Designing a nanobody against a RelE/ParE family toxin

The target is a RelE/ParE family toxin from a type II toxin-antitoxin system of unclassified Chloroflexota. The site spans helical faces, neighbouring strands and the N-terminus.

Target sequence: MYEINLSKKVEKELKNLRRSQPKHASQVKEKIDSLAYNPRSQDSKKVITRPEYLRVDSGEYRIFYKVFDNRKEIEIYRVDPRKDAFRW

Starting nanobody: QVQLQESGGGSVQPGGSLTLSCAASGYTLSDGSAGWFRQAPGKENEGVAAIFFGSGSATYADSVKGRFTISRDNAKDTVYLRMNSLKPEDTAIYYCASWTFDLEELKRIKYWGQGTQVTVSS

Modelled complex:
Amino acid sequence: MYEINLSKKVEKELKNLRRSQPKHASQVKEKIDSLAYNPRSQDSKKVITRPEYLRVDSGEYRIFYKVFDNRKEIEIYRVDPRKDAFRW
Amino acid sequence: QVQLQESGGGSVQPGGSLTLSCAASGYTLSDGSAGWFRQAPGKENEGVAAIFFGSGSATYADSVKGRFTISRDNAKDTVYLRMNSLKPEDTAIYYCASWTFDLEELKRIKYWGQGTQVTVSS
Repeated sequence: MYEINLSKKVEKELKNLRRSQPKHASQVKEKIDSLAYNPRSQDSKKVITRPEYLRVDSGEYRIFYKVFDNRKEIEIYRVDPRKDAFRW
Repeated sequence: QVQLQESGGGSVQPGGSLTLSCAASGYTLSDGSAGWFRQAPGKENEGVAAIFFGSGSATYADSVKGRFTISRDNAKDTVYLRMNSLKPEDTAIYYCASWTFDLEELKRIKYWGQGTQVTVSS
């Protein structure tokens, strides 16, 4: 099972999301729990412009992350609305 | 403190069935996720099945799809793994786990059981 590390930007975004849109925050939380179980599920894809990163969708949000297999860690760098997720 | 207790392990012949149970004490499994991991001798620990409590969805390792079913009881304190069509390669110690990402503390909480042996041999 993988440990989850958040960037400071993602920490702020998740705190705001929990307050303003708790249903969406719960969906993102469940996807994070799913990544801890299996970081390379069938719905995860490489980011075309930065193939060292992976992405996965959680409802209307996209999660960008990197997997460190030797440490059993995931670093989450961004959680964006899907409409805004084309920017890196 | 949450404790997870596995039961239902044992020995069975190939093609047989077993159902594992994972009961939580001191806490309900109402939030987050639960699942089963296994470790065979000389192999790494691998995920077998997980159930995610928000959506009710489940996921399985490819090697067990169609043979194993994870479920949760109505009281939300017990998770089951029904294992059908067992094969010798399913022989392992099976561990129950429960985990959740706490959105208030922004950290992960996880619990492990002690493990139960499943042996599939003729």

Every structure and outcome here comes from computation, not experiment. Numbering runs sequentially along each chain, without an antibody scheme. Each mutant alters the nanobody and is compared with the reference, the best design so far.

1. Threonine in place of Glu105, in CDR3, gives a predicted gain and becomes the reference. Neither residue touches the target steadily, so the benefit may be indirect. The binder's Phe101 picks up the target's Leu14 and Lys29, while its Arg108 loses a salt bridge to the target's Glu3.

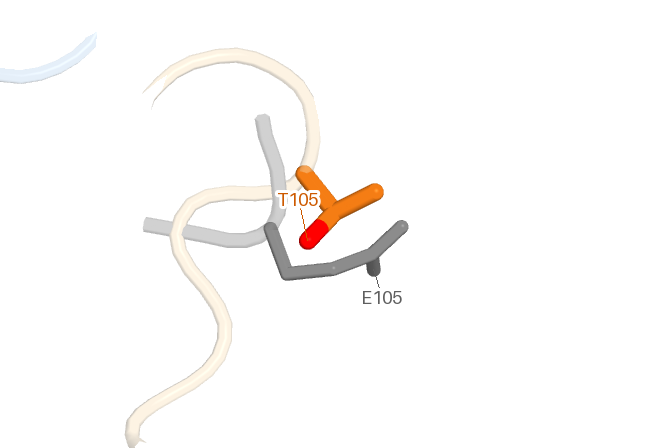
Threonine in place of Glu105, with no target residue close enough to draw; close-ups show old side chains gray, new ones orange and target residues blue. These views use one predicted model apiece and draw its polar contacts as dashes; the discussion ignores those that don't recur across predictions.

2. Tyrosine in place of Leu106, in CDR3, brings a predicted loss. Leucine rests against the target's Glu11 and Lys15; tyrosine hydrogen-bonds to their backbone and lies against Glu11 and Leu14. The added bonds may not repay the cost of fitting a larger, more polar ring.

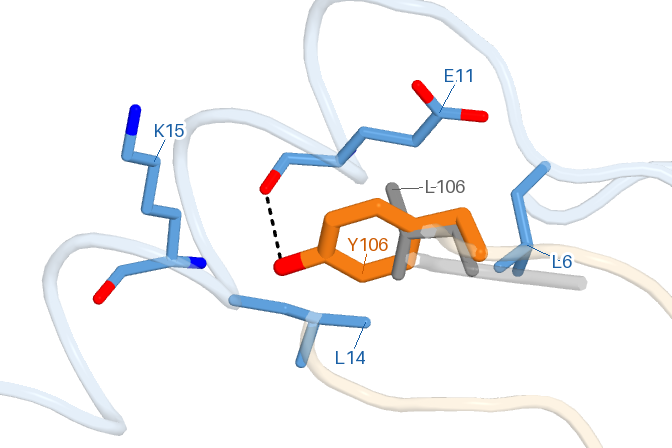
Tyrosine in place of Leu106, beside the target's Glu11, Leu14 and Lys15.

3. With leucine in place of Ala50, in CDR2, the predicted loss is large. Both touch the target's Tyr37, but the binder's Trp99 now loses that ring and its Gly54 loses a backbone hydrogen bond to the target's Glu30. The extra bulk probably wedges the surfaces apart.

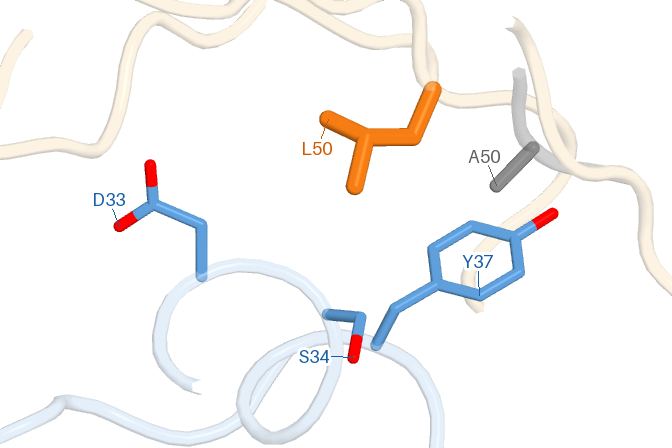
Leucine in place of Ala50, near the target's Asp33, Ser34 and Tyr37.

4. Tyrosine in place of Phe52 and alanine in place of Ser55, in CDR2, plus valine in place of Leu103, in CDR3, cause a large predicted loss. No reliable complex emerges. The original residues meet the target's Glu30 and Ser34 (Phe52), Glu30 (Ser55), and Arg18, Ala25 and Lys29 (Leu103), and any of these changes could be responsible.

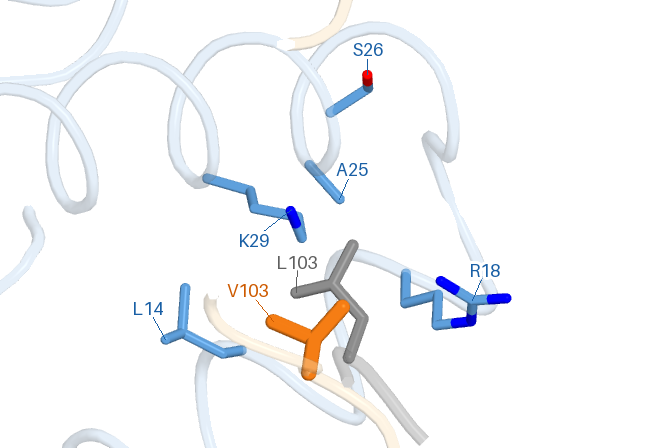
Valine in place of Leu103, near the target's Arg18, Ala25 and Lys29.

5. Arginine in place of Ser55 and lysine in place of Ser57, in CDR2, with asparagine in place of Thr100, in CDR3, produce a large predicted loss. Despite their positive charges, arginine only grazes the target's Glu30 and lysine finds no steady partner. Asparagine keeps threonine's hydrogen bond to the target's Lys29 but drops the one to Asp33.

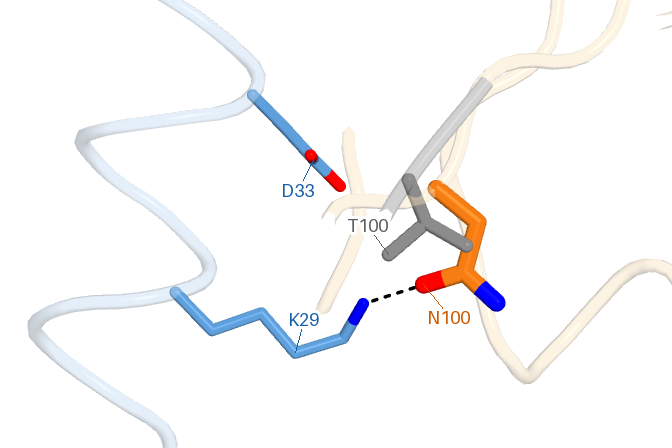
Asparagine in place of Thr100, with the target's Lys29 and Asp33.

6. A large predicted loss follows from tryptophan in place of Gly32 (CDR1), arginine in place of Phe52 and methionine in place of Leu103. Glycine only brushes the target's Lys29, whereas the other two positions normally lie against its helices. The mutant cannot be placed with confidence, and the mutations' effects cannot be separated.

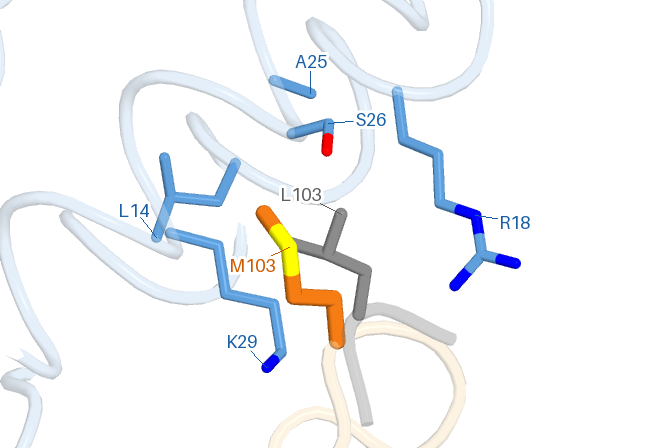
Methionine in place of Leu103, near the target's Arg18, Ala25 and Lys29.

7. Asparagine in place of Ser55 gives a large predicted loss. Serine hydrogen-bonds to the target's Glu30 through both backbone and side chain; asparagine hardly reaches it, and the binder's Gly54 lets go too. Polarity alone seems insufficient: this turn probably needs serine's short hydroxyl to cradle the carboxylate.

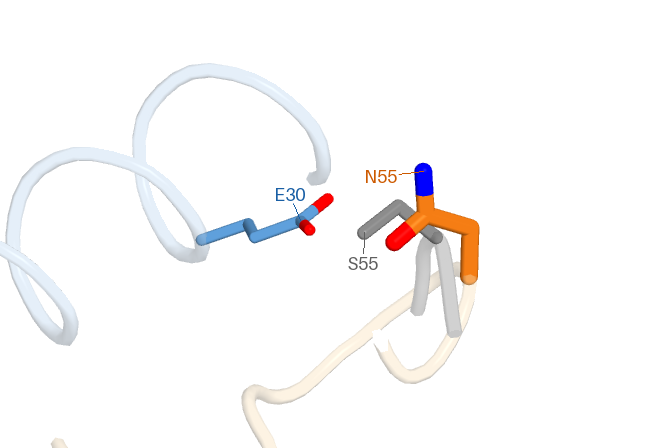
Asparagine in place of Ser55, beside the target's Glu30.

8. Arginine in place of Phe52, now alone, yields a large predicted loss. Phenylalanine covers the target's Glu30 and Ser34, and with arginine the model finds no dependable binding mode. Even near acidic residues, a flexible positive charge apparently cannot replace a flat, nonpolar ring.

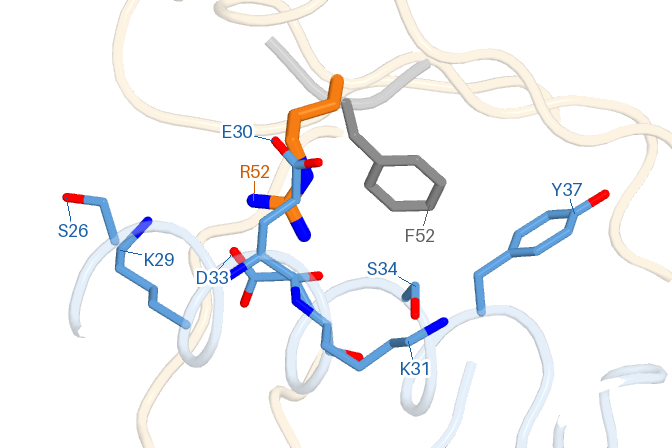
Arginine in place of Phe52, laid onto the reference's pose near the target's Glu30, Asp33 and Ser34.

9. For asparagine in place of Leu103, the result is a large predicted loss. The mutant's placement is uncertain. Leucine sits against the target's Ala25 and the hydrocarbon stems of Arg18 and Lys29, which probably suit a polar amide poorly. Shape may matter too, although valine and methionine appear only in mixed mutants.

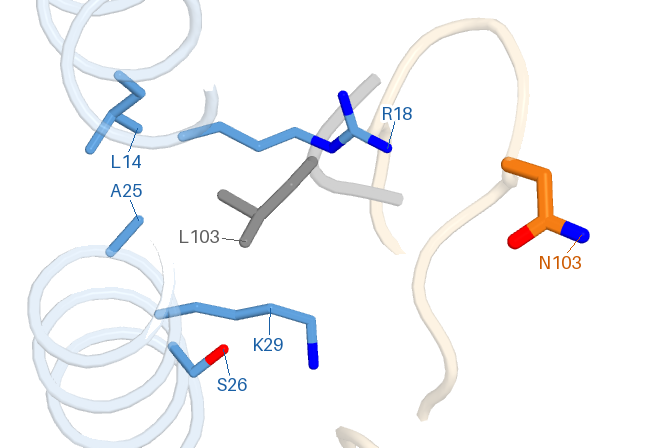
Asparagine in place of Leu103, laid onto the reference's pose near the target's Arg18, Ala25 and Lys29.

10. Phenylalanine in place of Arg108, in CDR3, earns a predicted gain and is carried forward. Arginine touches the target's Ile4 and hydrogen-bonds to its backbone. The ring gives up that bond but spreads across Met1, Glu3, Ile4 and Ala36, suggesting that this patch rewards nonpolar coverage.

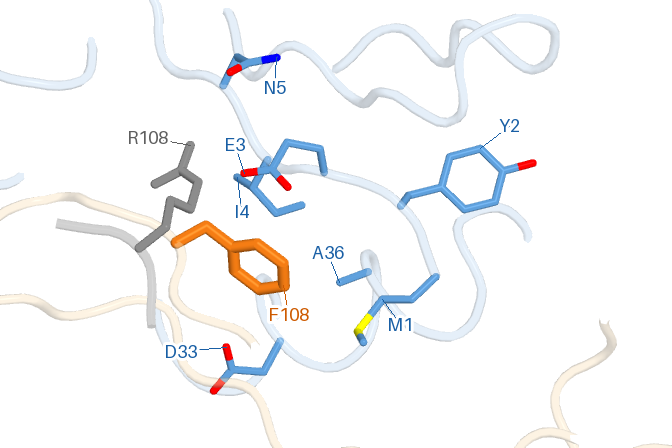
Phenylalanine in place of Arg108, among the target's Met1, Glu3, Ile4 and Ala36.

11. Aspartate in place of Gly54 (CDR2), isoleucine in place of Glu104 (CDR3) and leucine in place of Phe108 leave the prediction about level, so the reference stands. Aspartate retains the backbone bond to the target's Glu30, isoleucine trades a backbone bond to Arg18 for packing, and leucine still covers Ile4 and Ala36. Each may be tolerated, or their effects may cancel.

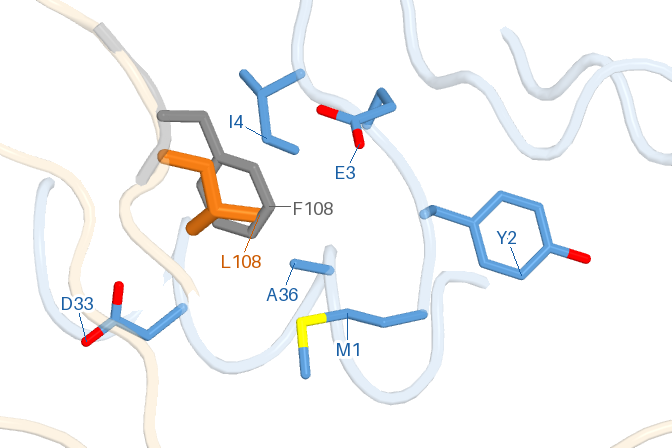
Leucine in place of Phe108, near the target's Ile4 and Ala36.

12. Isoleucine in place of Ala50, asparagine in place of Gly54 and threonine in place of Phe108 add up to a large predicted loss. Asparagine holds the target's Glu30, but threonine scarcely reaches Ile4. Isoleucine touches the target's Tyr37, yet the binder's framework Val48 and Ala49 lose their backbone bonds to it. Crowding at position 50 and lost coverage at 108 are both plausible causes.

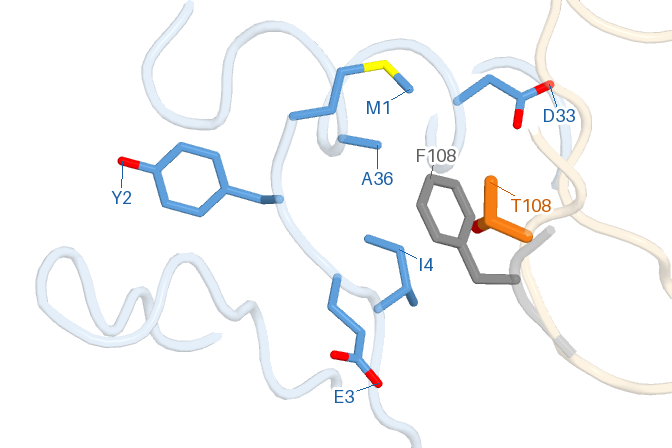
Threonine in place of Phe108, near the target's Ile4 and Ala36.

13. Phenylalanine in place of Trp99, in CDR3, makes little predicted difference and is not kept. The smaller ring still contacts the target's Met1, Asp33 and Tyr37, without tryptophan's hydrogen bond to the Asp33 backbone. Aromatic packing appears to matter more than that bond.

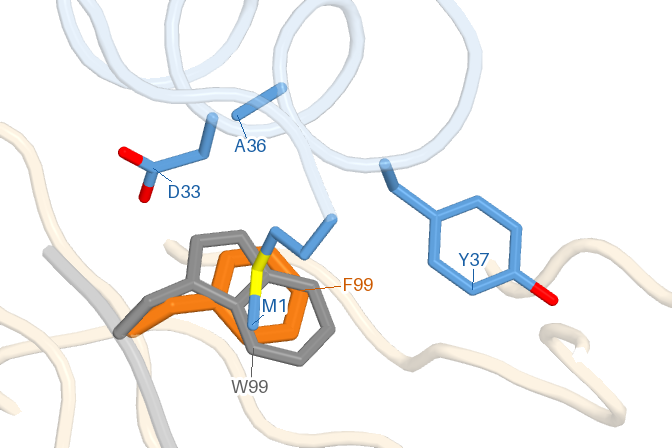
Phenylalanine in place of Trp99, with the target's Met1, Asp33 and Tyr37.

14. Alanine in place of Ser33 (CDR1), with leucine in place of Phe101 and asparagine in place of Lys110 (CDR3), delivers a predicted gain and becomes the reference. Alanine gives up a hydrogen bond to the target's Asp33. Leucine keeps packing against Leu6 and Ile32 but no longer Leu14 or Lys29, and asparagine turns a salt bridge with Glu3 into a hydrogen bond. The binder's Asp31 forms a salt bridge with the target's Lys29. No single mutation can be credited.

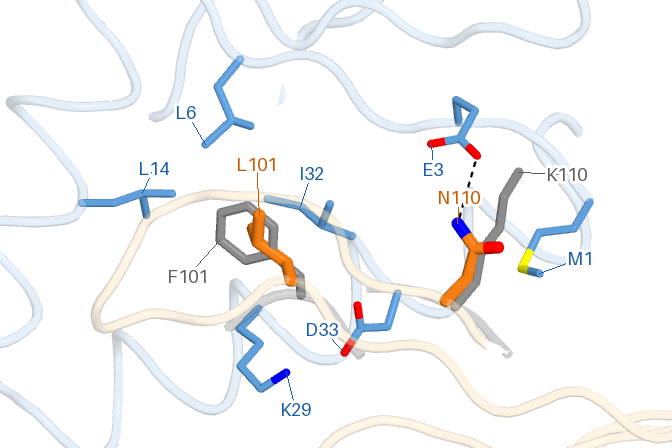
Leucine in place of Phe101 and asparagine in place of Lys110, with the target's Met1, Glu3, Leu6 and Ile32.

15. Leucine in place of Asp31 (CDR1), leucine in place of Thr100 and glycine in place of Phe108 lead to a large predicted loss. Position 31 keeps only a backbone bond to the target's Lys29, and position 100 loses its hydrogen bond there. Glycine leaves the target's Glu3, Ile4 and Ala36 largely uncovered, a likely contributor.

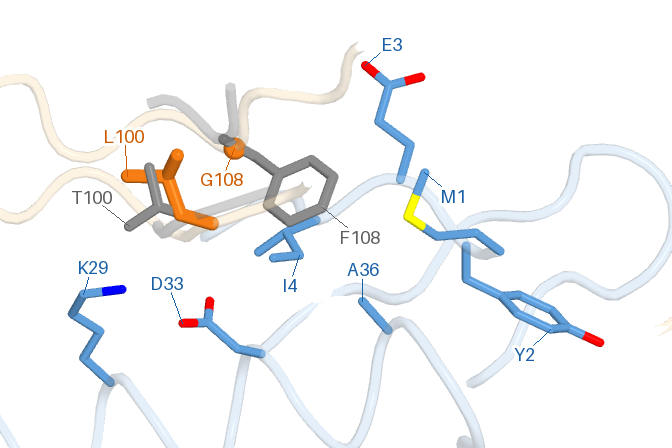
Glycine in place of Phe108 and leucine in place of Thr100, near the target's Ile4, Lys29 and Ala36.

16. With leucine in place of Gly54, the prediction hardly moves, and glycine stays. The backbone bond to the target's Glu30 survives, and new packing against Ser26, Gln27 and Glu30 brings no clear benefit. This position seems to work mainly through its backbone.

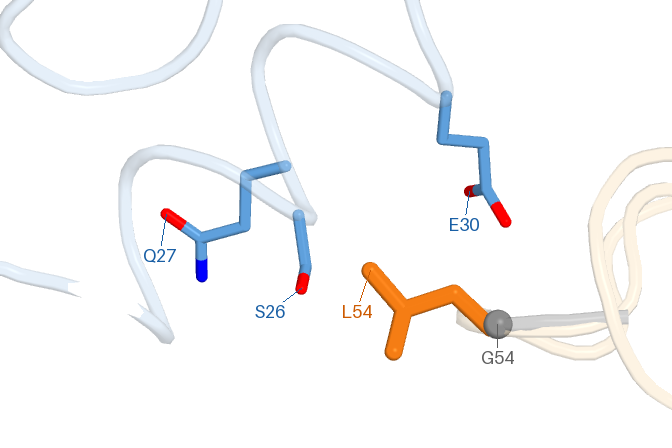
Leucine in place of Gly54, beside the target's Ser26, Gln27 and Glu30.

17. Lysine in place of Asp31 brings neither a predicted gain nor a loss, and is not adopted. The salt bridge to the target's Lys29 disappears with nothing replacing it. That pairing therefore seems dispensable and is unlikely to explain the gain of mutant 14.

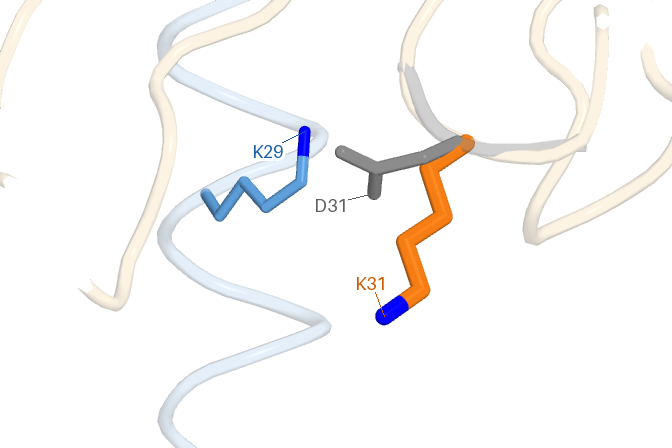
Lysine in place of Asp31, near the target's Lys29.

The best design is mutant 14, carrying Ala33, Leu101, Thr105, Phe108 and Asn110. Its interface is modelled with confidence, and its predicted gain over the start is large.

Final nanobody: QVQLQESGGGSVQPGGSLTLSCAASGYTLSDGAAGWFRQAPGKENEGVAAIFFGSGSATYADSVKGRFTISRDNAKDTVYLRMNSLKPEDTAIYYCASWTLDLETLKFINYWGQGTQVTVSS

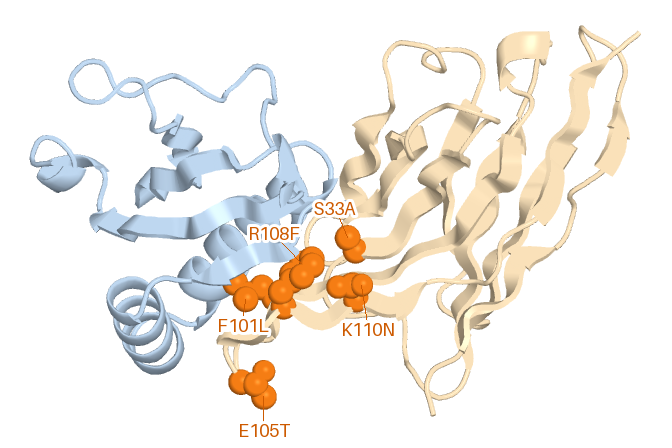
The final complex, with the target pale blue, the binder pale orange and side chains that differ from the start as orange spheres.

The predictions favor nonpolar coverage from CDR3: phenylalanine at 108 over the target's Ile4 and Ala36, leucine or phenylalanine at 101 against Leu6 and Ile32, leucine at 103 against Ala25 and Lys29, and leucine over tyrosine at 106. Either tryptophan or phenylalanine serves at 99, and threonine is preferred to glutamate at 105, though it makes no steady contact.

In CDR2, they favor a small alanine at 50 beside the target's Tyr37, with Phe52 and Ser55 meeting its Glu30. Binder positions 31 and 54 look more forgiving. The changes to avoid are bulk at 50, arginine at 52, a longer side chain at 55, a polar amide at 103 and, probably, a small residue at 108. Although the site is rich in charges, close fit appears to count for more than salt bridges.